Mutations in a nanobody directed at a Lentisphaera sigma-24 protein

The site posed a problem of mixed chemistry: a largely helical surface on which hydrophobic side chains lay among glutamines and charges of both signs. A binder had to cover the nonpolar patches while accommodating the polar groups beside them. The target was a sigma-24 (FecI-like) protein from Lentisphaera, possibly a single domain of it, and the binder was a 113-residue nanobody. Nothing was measured in the laboratory; all structures were predicted, and each effect was judged from the computed interface.

Target sequence: MSQENHDDILRQAFSYRQILVSYAYTLSCDWNFAQDAFQETLIALHHKVDDLDLETLLPWMKRVVRNKTVDIIRKQSRQTKVQEKMAELIDSNFDGQSHSQTKLEVQAQHKALYSCMQNLRDDARQLILAFYQDRKSCVDLAQELSRSENALRLLLSRTRQTLRICIKNKLEVKS

Starting nanobody: DVQLVESGGGLVQPGGSLRLSCAASESSLLFWDMAWYRQGPGEQRELVAVISYRGSTKYADSVKGRFTISRDNAKNMVYLLMSNLRPEDTAVYYCNRYRFGPWGQGTQVTVSS

Residues were numbered sequentially along each chain, without an antibody numbering scheme. In the starting model, the nanobody's CDR1 lay along target residues from Y114 to Q133, CDR2 met Q118 and R125, and CDR3 reached a stretch from Q126 to L145. Each mutant was made from and compared with the parent, meaning the best design up to that point.

F100P, in CDR3, was predicted to fall far behind the parent. The binder's F100 had rested against target Q126, A130 and L145, whereas the proline mutant could not be placed reliably on the target. Proline both removes the aromatic ring and restricts the backbone, and either change could have been responsible. The parent was retained.

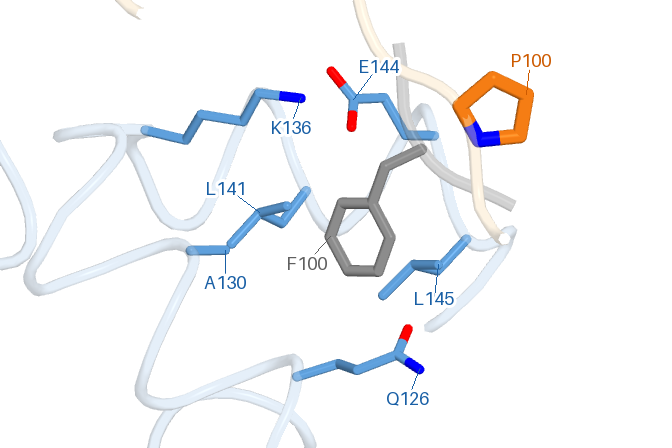
F100P near target Q126, A130 and L145, with the old side chain in gray, the new one in orange and target residues in blue. Throughout, dashed lines are the polar contacts of just the one model drawn; the text follows the consensus of the predictions, so the two can differ.

The computed affinity of L30F/F100L came out behind that of the parent. In CDR1, L30 had contacted target Y114, but with that side chain enlarged and the one at position 100 reduced, the model gave no dependable arrangement of the complex. The two effects could not be separated here, and the pair was dropped.

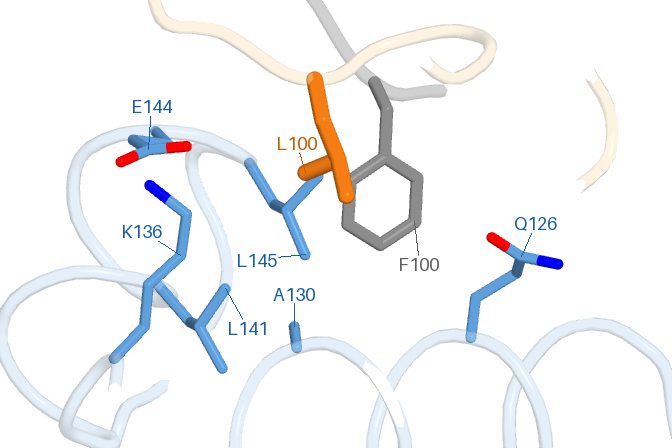
F100L with target Q126, A130, L141 and L145.

S28K, in CDR1, gave a binder predicted to be about equivalent to the parent. The lysine kept the backbone hydrogen bond to target Q133 and reached target S92, touching it and bonding to its backbone. Meanwhile the binder's S27 lost its hydrogen bond to Q133 and W32 gained one. These rearrangements brought no evident net benefit, and the parent stayed.

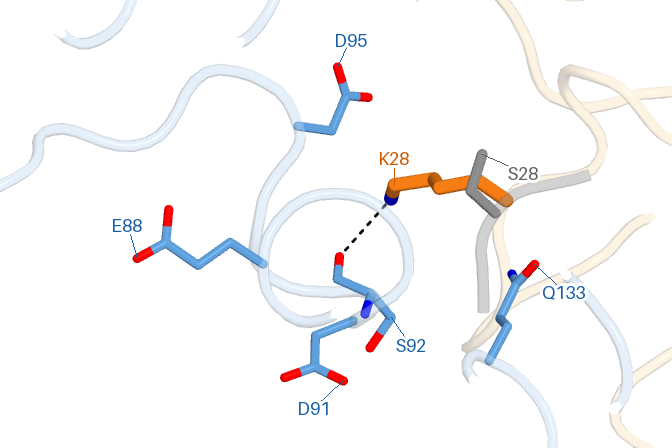
S28K with target S92 and Q133.

For F31L, also in CDR1, the predicted affinity was improved. Like the phenylalanine, the leucine contacted target Y114 and M117 and made a backbone hydrogen bond to R125, but its side chain lay against L129 instead of R125. Elsewhere, binder S27 gained a hydrogen bond to target D134, and binder R54 lost one to the Q118 backbone. A smaller, branched side chain may have fitted this hydrophobic patch more easily. The mutant became the parent.

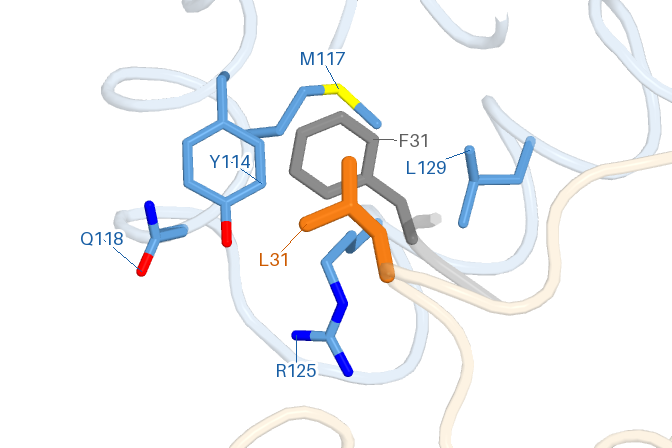
F31L among target Y114, M117, R125 and L129.

The modelled binding outlook for S28K/Y53F was favorable. K28 preserved the backbone bond to target Q133. In CDR2, F53 stayed against target Q118 and R125 but lacked the hydroxyl that had bonded to the Q118 backbone, and the neighboring R54 recovered its own bond to that backbone. S28K alone had been neutral, but on a different parent, so the gain could not be firmly assigned to either mutation. Both were carried forward.

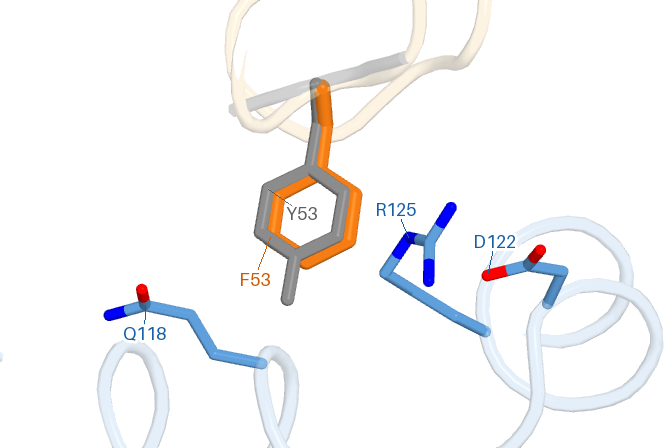
Y53F beside target Q118, D122 and R125.

If tested, S27I would be expected to trail the parent. This CDR1 serine had hydrogen-bonded to target Q133, which the isoleucine only grazed, and the backbone bond from binder K28 to Q133 also disappeared. A nonpolar, branched residue probably suited this polar edge poorly, and serine was kept.

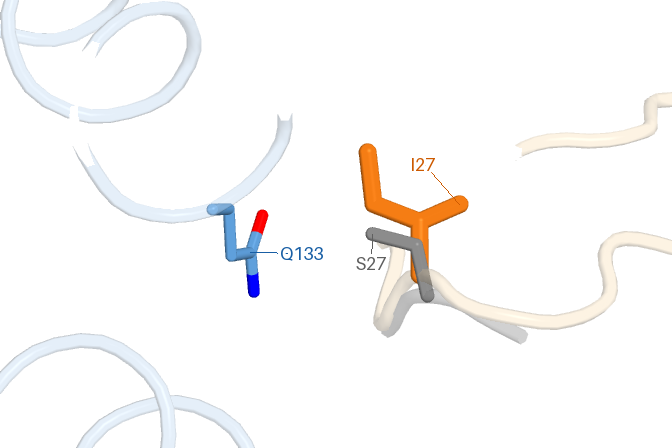
S27I next to target Q133, with the old binder superimposed on the new pose.

The predicted affinity of K28H/L31F came out far below the parent's. H28 still made the backbone bond to target Q133, F31 met the same partners as L31 (Y114, M117, R125 and L129), and binder R54 added contact with target Q118. The contacts therefore did not explain the drop. Its direction agreed with the earlier preference for leucine at position 31, although the histidine may also have contributed. Neither mutation was kept.

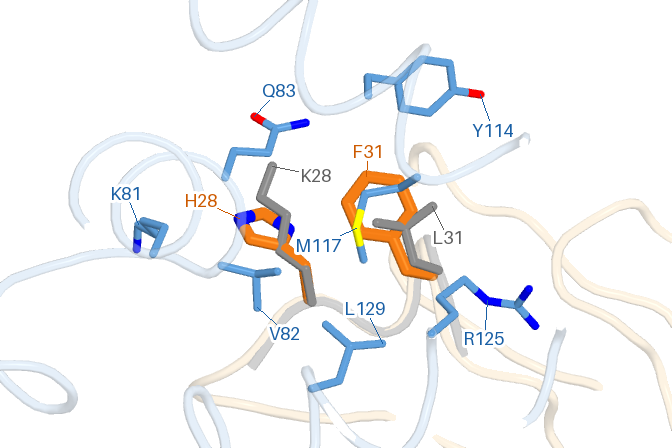
K28H/L31F with target residues including Y114, M117, R125 and L129, and the old binder superimposed on the new pose.

D33N, in CDR1, was predicted to be an improved binder. The aspartate had formed a salt bridge with target R125 while sitting close to the like charge of target D122. Asparagine hydrogen-bonded to both, and kept the packing and backbone bond with Q126. A neutral amide can donate and accept hydrogen bonds, so relief of the repulsion plausibly outweighed the lost salt bridge. This mutant became the parent.

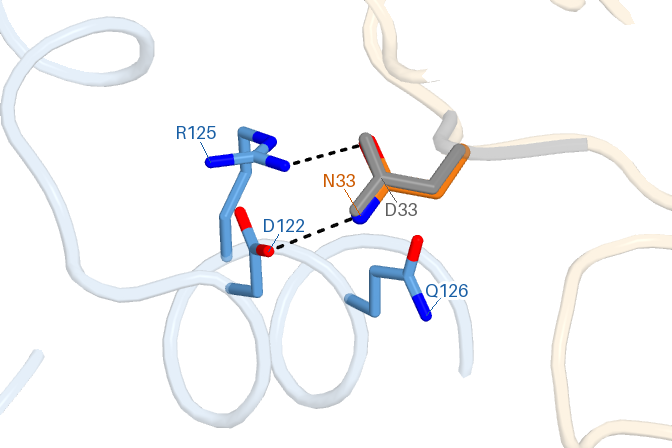
D33N with target D122, R125 and Q126.

For F100H/G101E, the computed affinity was severely compromised. In the parent's CDR3, F100 covered target Q126, A130, L141 and L145, and the G101 backbone bonded to target K136. The mutant yielded no trustworthy pose. A polar ring on a largely nonpolar patch, or a new carboxylate near target E144, could each have been unfavorable, but the causes were not isolated. The pair was discarded.

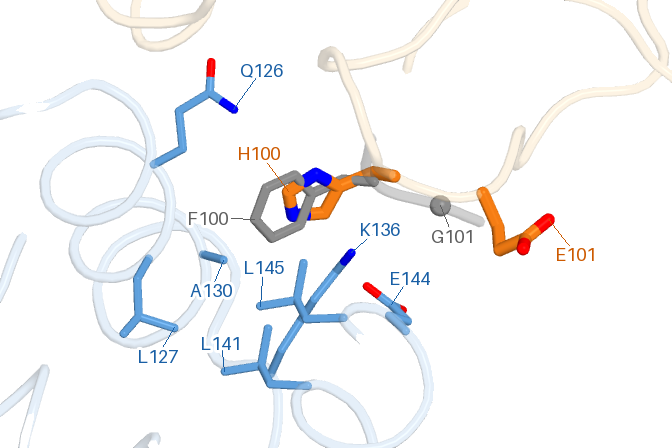
F100H/G101E superimposed on the parent's pose, with target A130, K136, L141, E144 and L145.

The predicted outlook for R97K, in CDR3, was positive. Lysine maintained the salt bridge to target D134 and no longer lay close to the positive charge of target K136, as arginine had. Its more compact charged group appeared to keep the attraction while easing the repulsion. The mutant was adopted as the parent.

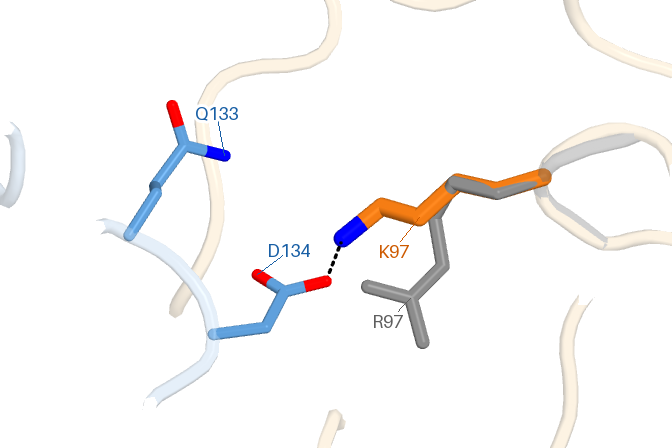
R97K with target Q133 and D134, and the old binder superimposed on the new pose.

F100S was expected to finish far behind the parent. With serine in place of the ring that had spanned target Q126, A130, L141 and L145, no convincing complex was obtained. A small hydroxyl side chain presumably left that surface uncovered, and phenylalanine was retained.

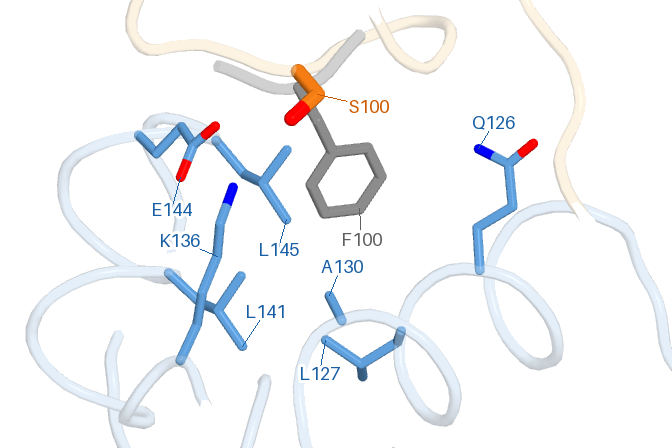
F100S superimposed on the parent's pose, with target Q126, A130, L141 and L145.

The modelled affinity of F53H came out about even with the parent's. Histidine kept the packing against target Q118 and R125 and added hydrogen bonds to R125 and the Q118 backbone. Binder R54 also gained contact with Q118 and a bond to target N119. The added polar interactions may only have repaid the cost of removing water from those groups. The parent was unchanged.

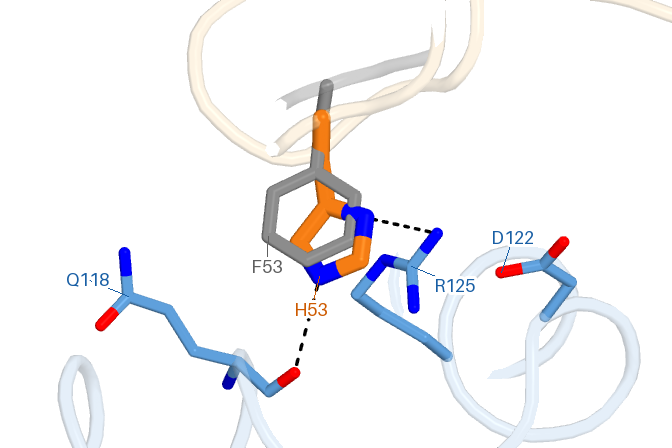
F53H beside target Q118, D122 and R125.

S27K was predicted to be an impaired binder. The serine's hydrogen bonds to target Q133 and D134 gave way to packing against Q133 and a salt bridge with target D91, while binder W32 gained a bond to Q133. Together with S27I, this suggested that a short hydrogen-bonding side chain served the position better than a larger one, even one that found a charged partner. The mutation was not kept.

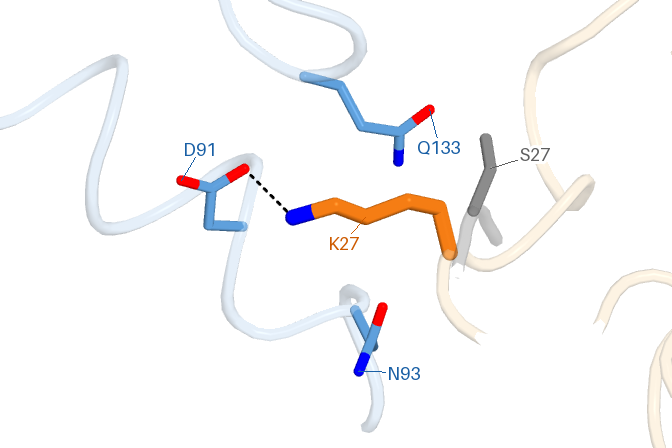
S27K with target D91 and Q133, and the old binder superimposed on the new pose.

For F100L on its own, the predicted affinity was reduced. Of the phenylalanine's partners on the target, Q126, A130, L141 and L145, leucine reached only L145, and binder N33 also stopped packing against Q126. Hydrophobicity alone thus seemed insufficient without the breadth of the ring. The parent was retained.

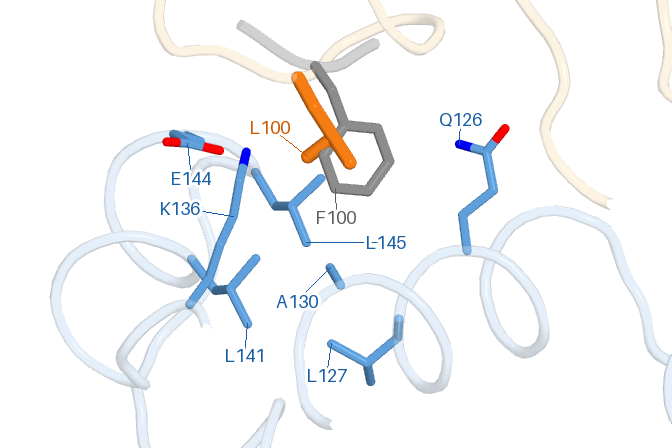
F100L with target Q126, A130, L141 and L145.

The computed outlook for G101K was roughly neutral. Glycine had bonded through its backbone to target K136 and E144. Lysine kept the K136 bond and lay against E144 without forming a salt bridge, apparently trading one interaction for another of similar value. Glycine stayed.

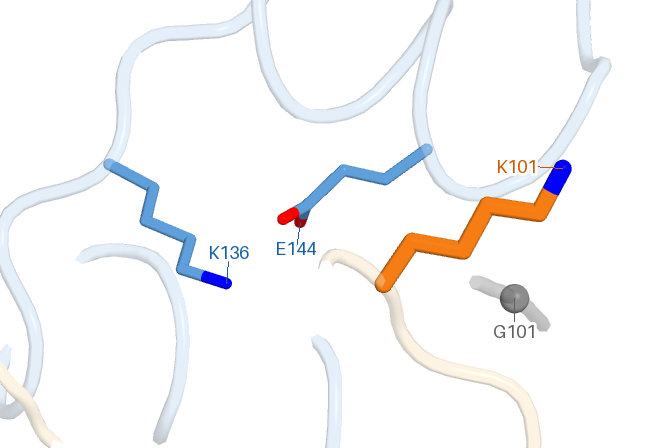
G101K with target K136 and E144.

If tested, N33G would be expected to lag far behind the parent. The asparagine had linked target D122 and R125 and rested on Q126, and without it the binder's position became uncertain. Glycine offers no side chain for these interactions and may also have loosened CDR1. The mutation was dropped.

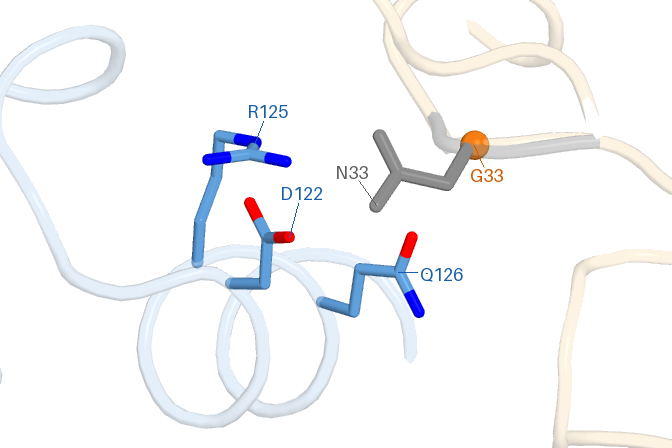
N33G superimposed on the parent's pose, with target D122, R125 and Q126.

The best design overall carried S28K/F31L/D33N/Y53F/R97K. It was predicted to bind far better than the starting nanobody, and its interface was modelled with confidence.

Final nanobody: DVQLVESGGGLVQPGGSLRLSCAASESKLLLWNMAWYRQGPGEQRELVAVISFRGSTKYADSVKGRFTISRDNAKNMVYLLMSNLRPEDTAVYYCNKYRFGPWGQGTQVTVSS

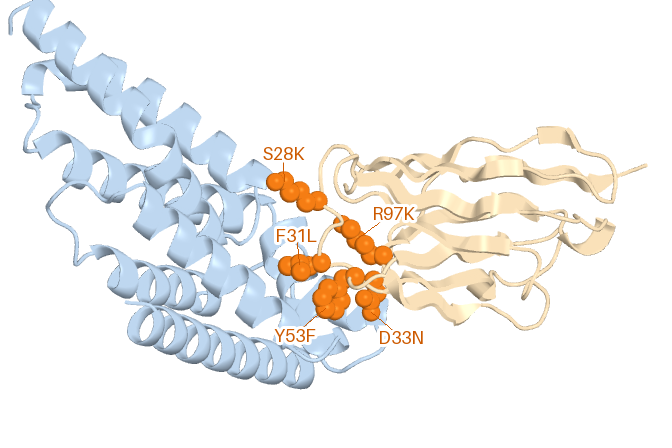
The final complex, with the target in pale blue, the binder in pale orange and side chains that differ from the start as orange spheres.

Taken together, the predictions favored a binder that covered two hydrophobic patches with side chains of different sizes. The patch formed by target A130, L141 and L145, with Q126 alongside, was best served by phenylalanine at binder position 100, while target Y114 and M117 were better met by leucine at position 31. Binder L30 and W32 extended this packing. Among the polar contacts, the models favored a neutral amide at position 33 to link target D122 and R125, lysine at 97 to pair with D134 while staying clear of K136, and serine at 27 for Q133 and D134.

Other positions were more permissive: 53 accepted phenylalanine or histidine, and 28 and 101, which bonded mainly through their backbones, tolerated lysine. The predictions argued against smaller or polar residues at 100, glycine at 33, larger side chains at 27, and charges placed close to a like charge on the target. Additional hydrogen bonds or salt bridges did not in themselves raise the predicted affinity.